Researcher: The target is the DUF7668 domain-containing protein from Hymenobacter: MAAGLFLGYLAIMNQHLSALMTQVVIDLVNGNYQKLVDESQEERQKPEWLEEAVRQYPGKLTQPPAEAFDGMDVYEIDGTHQVLAEFDLWVNNEPSDLTVKVLVYQPYENMRYTVWDLLVM

The starting nanobody, numbered sequentially, is: QVQLQESGGGLVQPGGSLRLSCAASGFLSDYRSLRWYRQAPGEEREFVAFIRNKRGRTNYADSVKGRFTISRDNGKNTLYLQMNSLKPEDTAVYFCVAIDVLSDYSWGQGTQVTVSS

Modelled complex:
């Protein structure tokens, strides 16, 4: 009973986080930097900083396969209702070391986030 | 900030091999990415290789693919760079780098590798 409820919670959380990161990556691939900044809940990034990070990285940013999002890292931020989700972007159809970090706010179904960092990891 | 110290550099003839080690004051398993960079005199630092903490995914600069291997040994808390088939172009100071969950870079002091006849 308790194990089943815990597994159901994790599956719902992972579904929401994967959907959110998928949309963030779509917007990065399509160059929708202003949209990402406008949707961010906190002032952390600017559109020109996101654009520069992508432009400086050799190769072409490409859409990952759906299963790539199952492997993203999620870290709880102590003392908050937030998690930091970390995803290695795909370049020339292969995983890269250009990483987007997204701060995500509970409740996760509301899809509230801040693009926190975009950097070489 | 973790303190990183490289060792294993030296003078080697072309075609030779060296193994660089990077010792850390904190647990390397706590870091999200571990990397090697190098810098030749008068040049900018150049990426050499990385290993990601999760699943151990690795990648290399094109100039070293097939010749260099990045690895870590969590039991010894050490990052390695095995360098085979060394060329004069590999001459540089080699730096170990650890990147934490907050995206902060920690750099080692560097170790000199010289490939010369």
């Amino acid at each position: 009973m308790a194990a089943g409820l815990f597994l159901g919670y994790l599956a719902i959380m992972n579904q929401h986080l994967s959907a959110l990161m998928t949309q963030v990556v779509i917007d990065l691939v399509n160059g929708n930097y202003q949209k990402l900044v406008d949707e961010s809940q906190e002032e952390r990034q600017k559109p020109e900083w996101l654009e520069e990070a992508v432009r400086q990285y050799p190769g072409k940013l490409t859409q990952p396969p759906a299963e790539a999002f199952d492997g993203m890292d999620v870290y709880e931020i102590d003392g908050t209702h937030q998690v930091l989700a970390e995803f290695d972007l795909w370049v020339n159809n292969e995983p890269s070391d250009l990483t987007v970090k997204v701060l995500v706010y509970q409740p996760y179904e509301n899809m509230r986030y801040t693009v926190w960092d975009l950097l070489v990891m | 900030q973790v303190q990183l110290q490289e060792s294993g550099g030296g003078l080697v003839q072309p075609g030779g091999s060296l193994r660089l080690s990077c010792a850390a004051s904190g647990f390397l398993s706590d870091y999200r990415s571990l990397r090697w960079y190098r810098q030749a005199p008068g040049e900018e630092r150049e990426f050499v290789a990385f290993i990601r903490n999760k699943r151990g995914r690795t990648n290399y600069a094109d100039s070293v693919k097939g010749r260099f291997t990045i690895s870590r040994d969590n039991g010894k808390n050490t990052l390695y760079l095995q360098m085979n088939s060394l060329k004069p172009e590999d001459t540089a100071v080699y730096f170990c780098v650890a990147i934490d969950v907050l995206s902060d870079y920690s750099w080692g002091q560097g170790t000199q590798v010289t490939v010369s006849s």

Modeller: Every structure and binding effect here is predicted by computation, not measured in a laboratory.

Researcher: The first step makes Y31→F, S103→F and Y105→Q in the binder. Y31 in CDR1 has no lasting contact. In CDR3, S103 hydrogen-bonds to target K101 and D117 and rests against L119, while Y105 hydrogen-bonds to the target's V120 backbone. If built, would this variant bind better than the parent sequence?

Modeller: Probably not; it is predicted to fall short, and cannot be placed reliably on the target. Phenylalanine cannot make serine's side-chain hydrogen bonds, which may matter, but the three mutations share the blame.

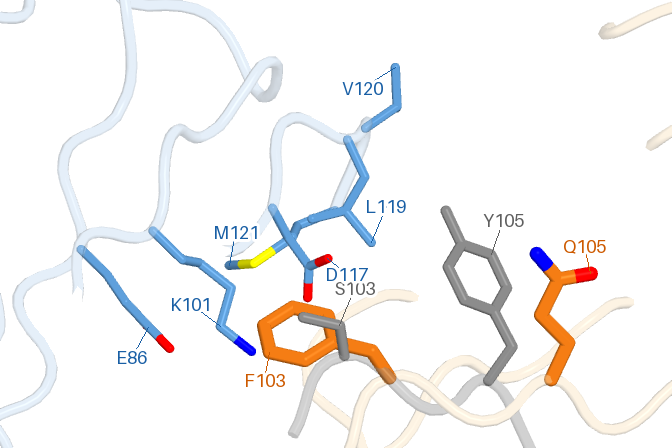
S103→F and Y105→Q near target K101, D117, L119 and V120, with old side chains gray, new ones orange and target residues blue. The close-ups each come from a single predicted structure, whose polar contacts are dashed; the description keeps to bonds found in a majority of the models.

Researcher: In CDR2, K54 forms a salt bridge with target D73 and a hydrogen bond to the G71 backbone, while N59 holds nothing steadily. What do K54→S and N59→H do to the interaction?

Modeller: They are predicted to loosen it, leaving the binding mode uncertain. Losing a positive charge beside an aspartate could contribute, though neither mutation is isolated.

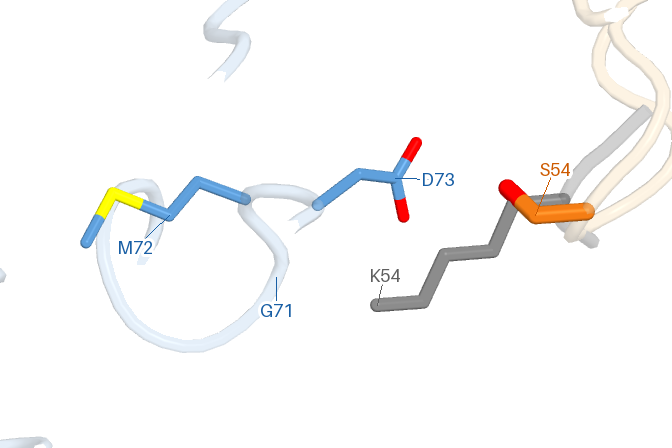
K54→S overlaid on the parent's pose, near target G71, M72 and D73.

Researcher: Now take R35→K, N59→H and Y105→R. R35 in CDR1 pairs with target D97, lies against M121 and hydrogen-bonds to its backbone. N59 is free, and Y105 bonds to the target's V120 backbone. Does this variant retain less affinity?

Modeller: No, it is predicted to hold more, and becomes the parent sequence. K35 and R105 preserve their predecessors' contacts. H59 adds a hydrogen bond to the target's P95 backbone and touches S96, and framework K65 gains a salt bridge with target E94. Binder S33 loses its hold on M121, and S103 its bond to D117. The new grip on the target's E94–S96 loop may outweigh those losses.

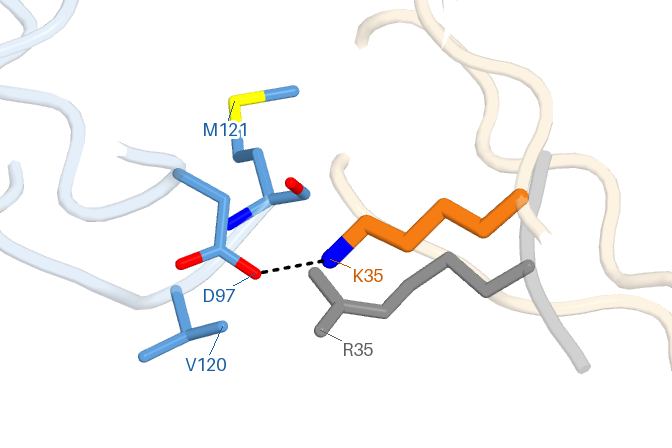
R35→K beside target D97, V120 and M121.

Researcher: S33 in CDR1 now only grazes target M121, while I99 in CDR3 sits against it. Is binding lower or higher after S33→A and I99→V?

Modeller: Much higher, by prediction, so both are kept. A33 still grazes M121 and V99 still sits against it. Binder F50 gains contact with target D88, S103 with L119, and R105 bonds to the M121 backbone, though R32 loses touch with M121. Trimming these side chains may let the surfaces settle together better.

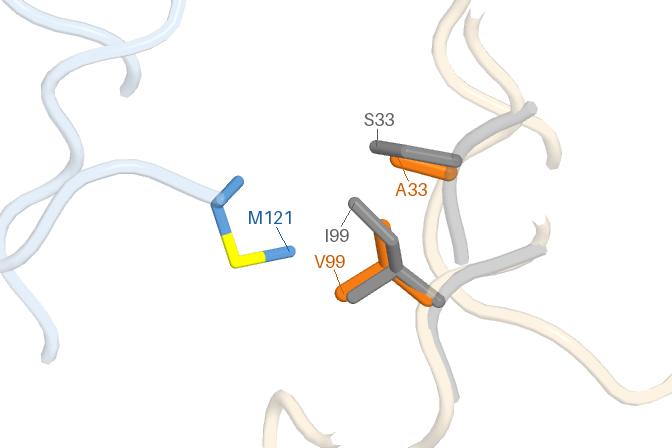
I99→V and S33→A around target M121.

Researcher: R52 in CDR2 makes salt bridges with target D73, E86 and D88. S103 bonds to target K101 and touches L119. Would a variant with R52→Q and S103→L beat the parent sequence?

Modeller: Probably not; it is expected to fall far short, with no dependable placement. Neutral glutamine cannot balance that acidic cluster, and leucine lacks serine's hydroxyl. Either loss could be responsible.

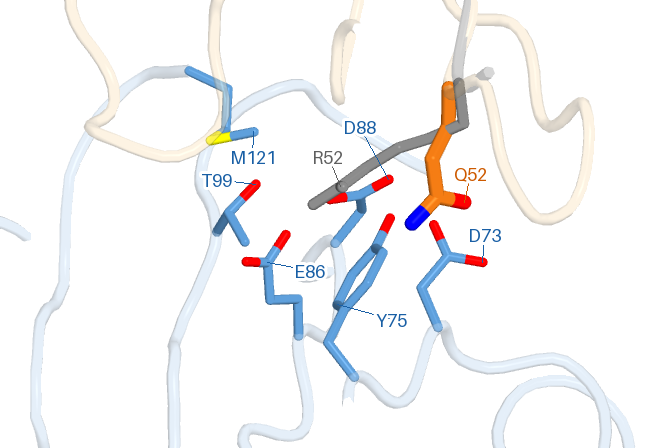
R52→Q overlaid on the parent's pose, facing target D73, E86 and D88.

Researcher: The binder's V101, in CDR3, only brushes the target's K101. Say what V101→A does to the interaction.

Modeller: It tightens the modelled interaction and is carried forward. Alanine brushes the same lysine, so the contacts don't explain the gain.

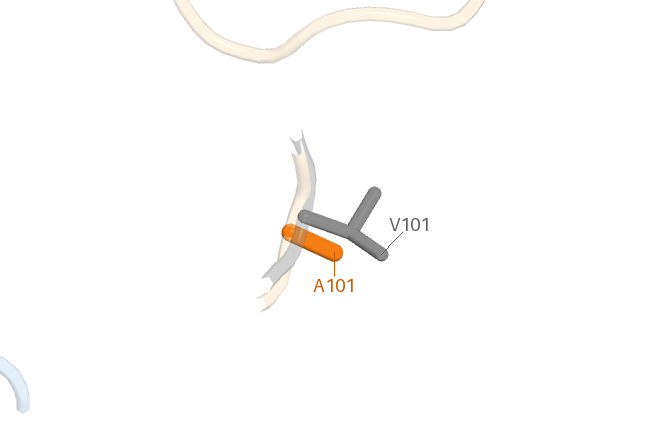
V101→A, with no target residue close enough to be drawn.

Researcher: Consider R52→G, S103→T and R105→L. R52 bridges the three target acids, S103 contacts target K101 and L119, and R105 bonds to the M121 backbone. Is less affinity retained?

Modeller: Yes, far less is predicted, and the complex has no clear arrangement. Threonine keeps a hydroxyl, but glycine leaves the acids without their partner. That is my main suspect, although the other mutations may contribute.

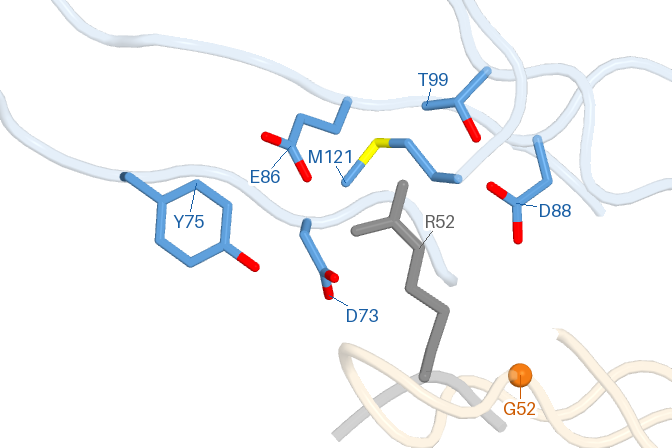
R52→G near target D73, E86 and D88.

Researcher: With R105 bonded to the target's M121 backbone, is binding lower or higher after R105→F alone?

Modeller: Neither; predicted binding is essentially the same, and the parent sequence stays. The phenyl ring lies against M121, so nonpolar contact seems to compensate for the lost hydrogen bond. A positive charge appears optional here.

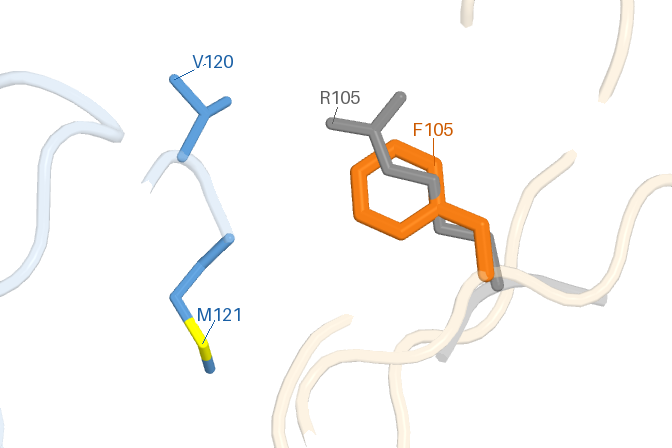
R105→F beside target V120 and M121.

Researcher: R32 in CDR1 leans on target Y75 and forms a salt bridge with E86, but lies near the like-charged K101. Would R32→N outdo the parent sequence?

Modeller: Probably not; the prediction puts it far behind. Asparagine still touches Y75 and hydrogen-bonds to E86. A short, neutral partner apparently cannot replace the salt bridge, even with the repulsion from K101 removed.

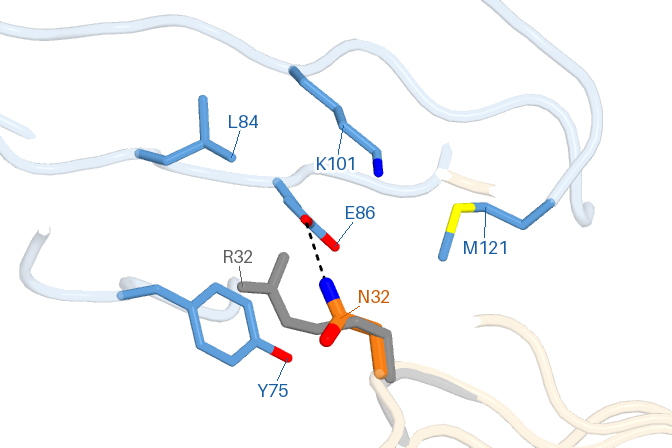
R32→N among target Y75, L84, E86 and K101.

Researcher: What about R52→Y with R105→G, replacing the partner of target D73, E86 and D88 and the residue bonded to the M121 backbone?

Modeller: The predicted interaction loosens greatly, and no convincing complex emerges. Tyrosine offers a hydrogen bond but no positive charge for the acids. Glycine also strips away the side chain beside M121, so both may cost something.

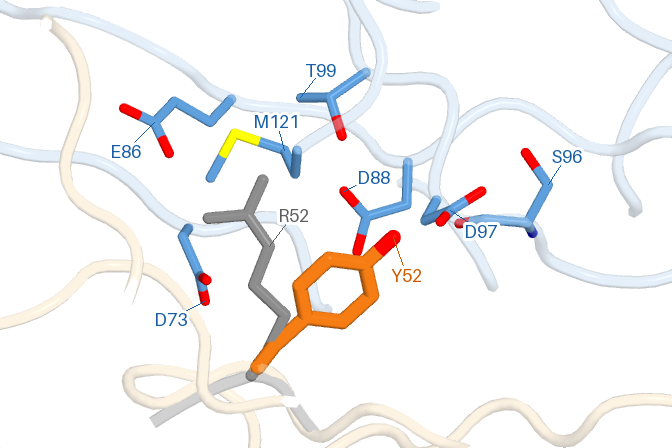
R52→Y overlaid on the parent's pose, near target D73, E86 and D88.

Researcher: K35 pairs with target D97 and holds M121, and R52 spans the acidic cluster. Does a variant with K35→H and R52→K retain less affinity?

Modeller: Yes, much less in the prediction, with its position on the target unresolved. Lysine keeps the charge at 52 but lacks arginine's broad, forked tip for engaging several carboxylates. Histidine at 35 is shorter and mostly neutral. Those explanations can't be separated here.

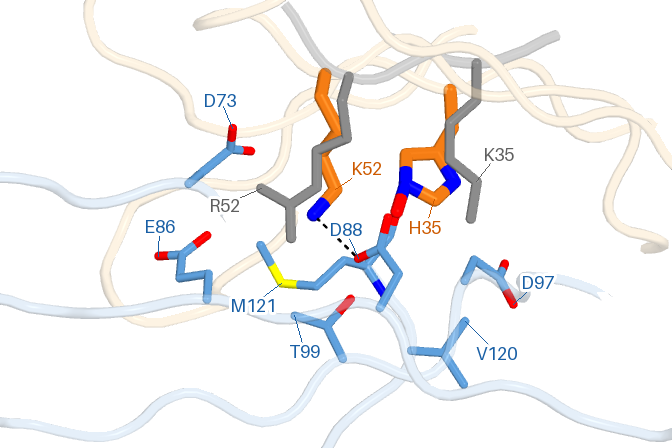
R52→K and K35→H near target D73, E86, D88, D97 and M121.

Researcher: K54 now lies against target D73 and Y75 and bonds to the V74 backbone. L102 in CDR3 has no persistent contact. Is binding lower or higher after K54→S and L102→D?

Modeller: Higher, as computed, and this becomes the parent sequence. S54 hydrogen-bonds to target D73, while D102 stays unengaged. Binder H59 trades contact with P95 for D97, F50 leaves D88, and D62 no longer sits near the like-charged target E94. K54→S was part of a losing step earlier, when lysine had a salt bridge to give up. Its effect may depend on context, or L102→D may supply the gain.

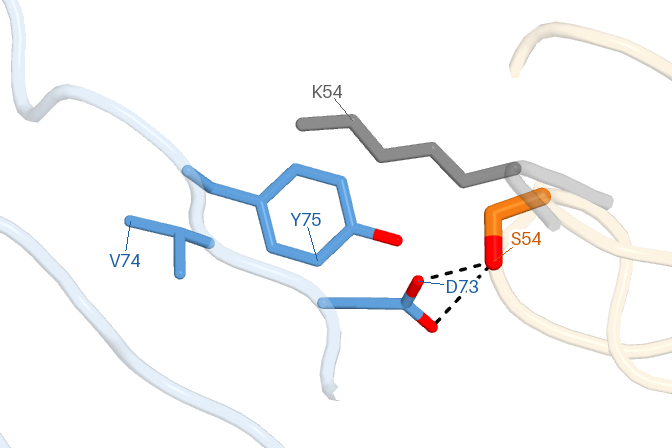
K54→S beside target D73, V74 and Y75.

Researcher: F50 in CDR2 rests against target D97 and M121, and V99 also touches M121. Would F50→I with V99→E beat the parent sequence?

Modeller: Probably not; it is predicted to bind far more weakly, without a trustworthy orientation. Isoleucine removes a broad ring, and glutamate puts a charge against a nonpolar side chain. Both plausibly spoil the fit around M121.

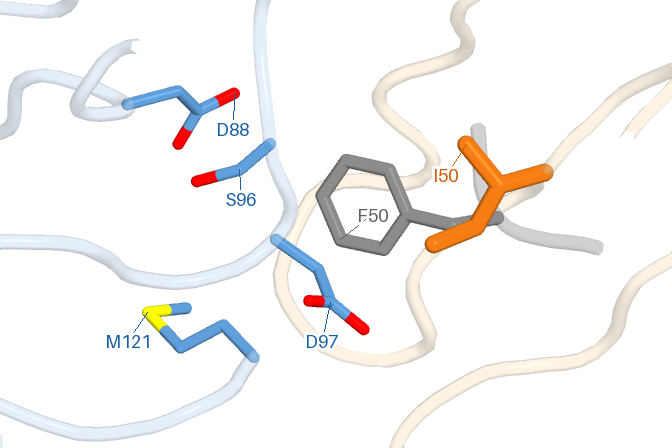
F50→I near target D88, S96, D97 and M121.

Researcher: At those same positions around target M121, what do F50→N and V99→I do?

Modeller: They sharply loosen the modelled interaction. I99 still contacts M121, but N50 hardly reaches it or D97. Binder R57 loses its close fit with D88 and its bond to the S96 backbone, and R105 loses its bond to M121. The ring may support neighbouring contacts, although this also undoes a mutation from an earlier large gain.

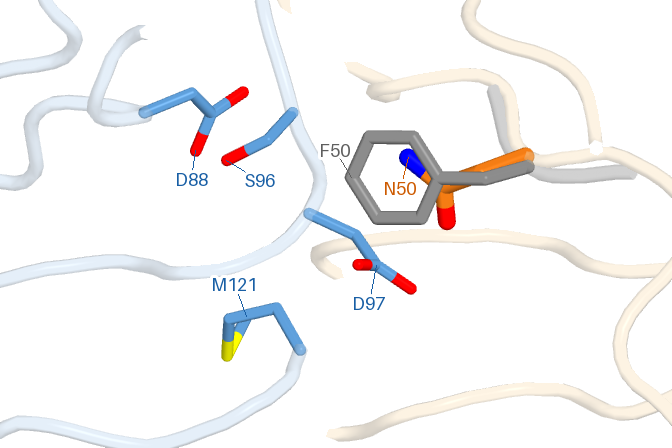
F50→N near target S96, D97 and M121.

Researcher: R55 in CDR2 touches target G71 and hydrogen-bonds to its backbone. Does R55→D leave less affinity?

Modeller: Yes, far less is expected, and the binder finds no well-defined position. Aspartate cannot donate that side-chain hydrogen bond, and target D70 and D73 nearby probably repel it.

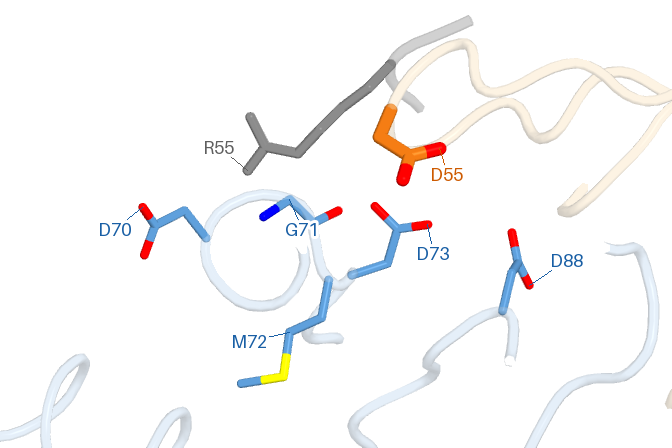
R55→D overlaid on the parent's pose, near target D70, G71 and D73.

Researcher: K35 engages target D97 and M121, and S103 engages target K101 and L119. Is binding lower or higher after K35→F and S103→V?

Modeller: Much lower, by prediction, with the arrangement left in doubt. Both mutations make a polar side chain nonpolar, probably sacrificing the salt bridge and hydrogen bonds. Their separate costs are unknown.

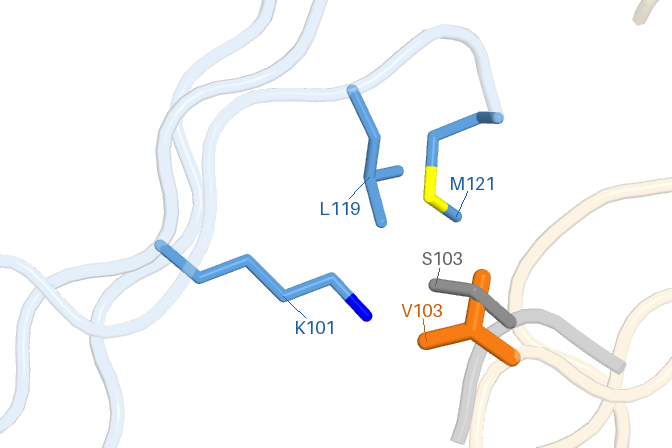
S103→V overlaid on the parent's pose, near target K101, L119 and M121.

Researcher: Take R32→T, R57→Y and R105→Y. R32 pairs with target E86 and touches Y75 and M121. R57 in CDR2 pairs with target D88, touches P95 and bonds to the S96 backbone. R105 bonds to the V120 and M121 backbones. Would this variant come out ahead?

Modeller: Probably not; it is predicted to trail badly. T32 keeps only M121, and the binder's Y57 merely skims target A68 and G71. Y105 still bonds to M121 and lies against it, so the two lost salt bridges are the likelier cause.

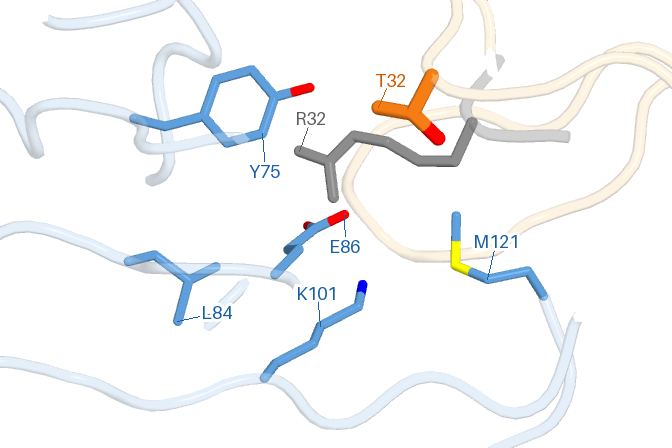
R32→T near target Y75, E86 and M121.

Researcher: Say what R32→Y and R57→G do, again replacing the partners of target E86 and D88.

Modeller: They greatly weaken the predicted interaction. Y32 lies against target Y75 and E86 without a salt bridge, and G57 makes no stable contact. As with asparagine at 32, touching the same residues seems insufficient without the charge, though the loss of R57 may contribute too.

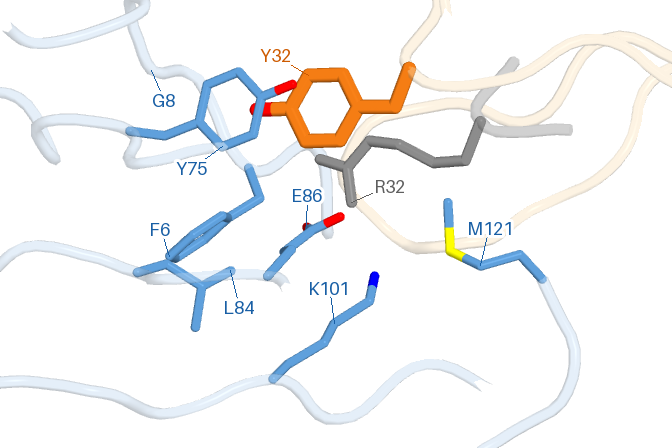
R32→Y near target Y75, L84, E86 and K101.

Researcher: Which design is best overall?

Modeller: The one carrying S33→A, R35→K, K54→S, N59→H, I99→V, V101→A, L102→D and Y105→R. It is predicted to bind far better than the start, with a confidently modelled interface.

Its sequence is: QVQLQESGGGLVQPGGSLRLSCAASGFLSDYRALKWYRQAPGEEREFVAFIRNSRGRTHYADSVKGRFTISRDNGKNTLYLQMNSLKPEDTAVYFCVAVDADSDRSWGQGTQVTVSS

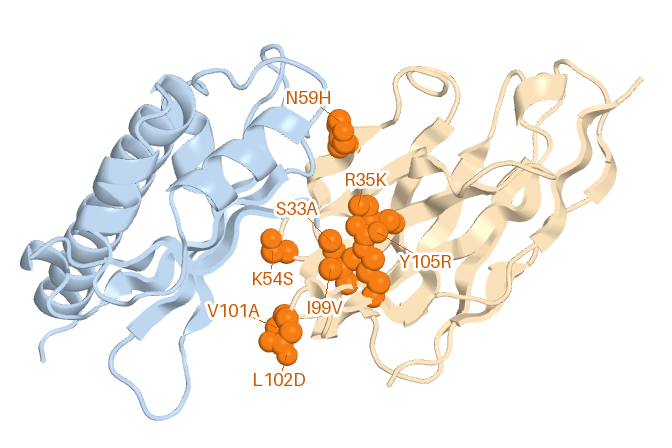
The final complex, with the target pale blue, the binder pale orange and side chains that differ from the start as orange spheres.

Researcher: What does this target want from a binder?

Modeller: The predictions favor positive side chains facing its acidic surface: binder R32 for target E86, R52 for D73, E86 and D88, R57 for D88, and K35 for D97, with R55 at the G71 backbone. The evidence is cleanest at 32 and 55, where single mutations are very costly. Positions 35, 52 and 57 change only alongside others.

Around target M121, they favor aromatic F50 and the compact pair A33 and V99, with arginine or phenylalanine at 105. Small residues suit the rest: alanine at 101, serine at 103 for target K101, and, in the final context, serine at 54 for D73. H59 and K65 extend the interface along the target's E94–D97 loop.

They argue against neutralizing the central positive residues or putting an acid at 55. Less certainly, since these mutations come in combinations, they disfavor lysine at 52, losing the ring at 50, a charge at 99 and enlarging 103.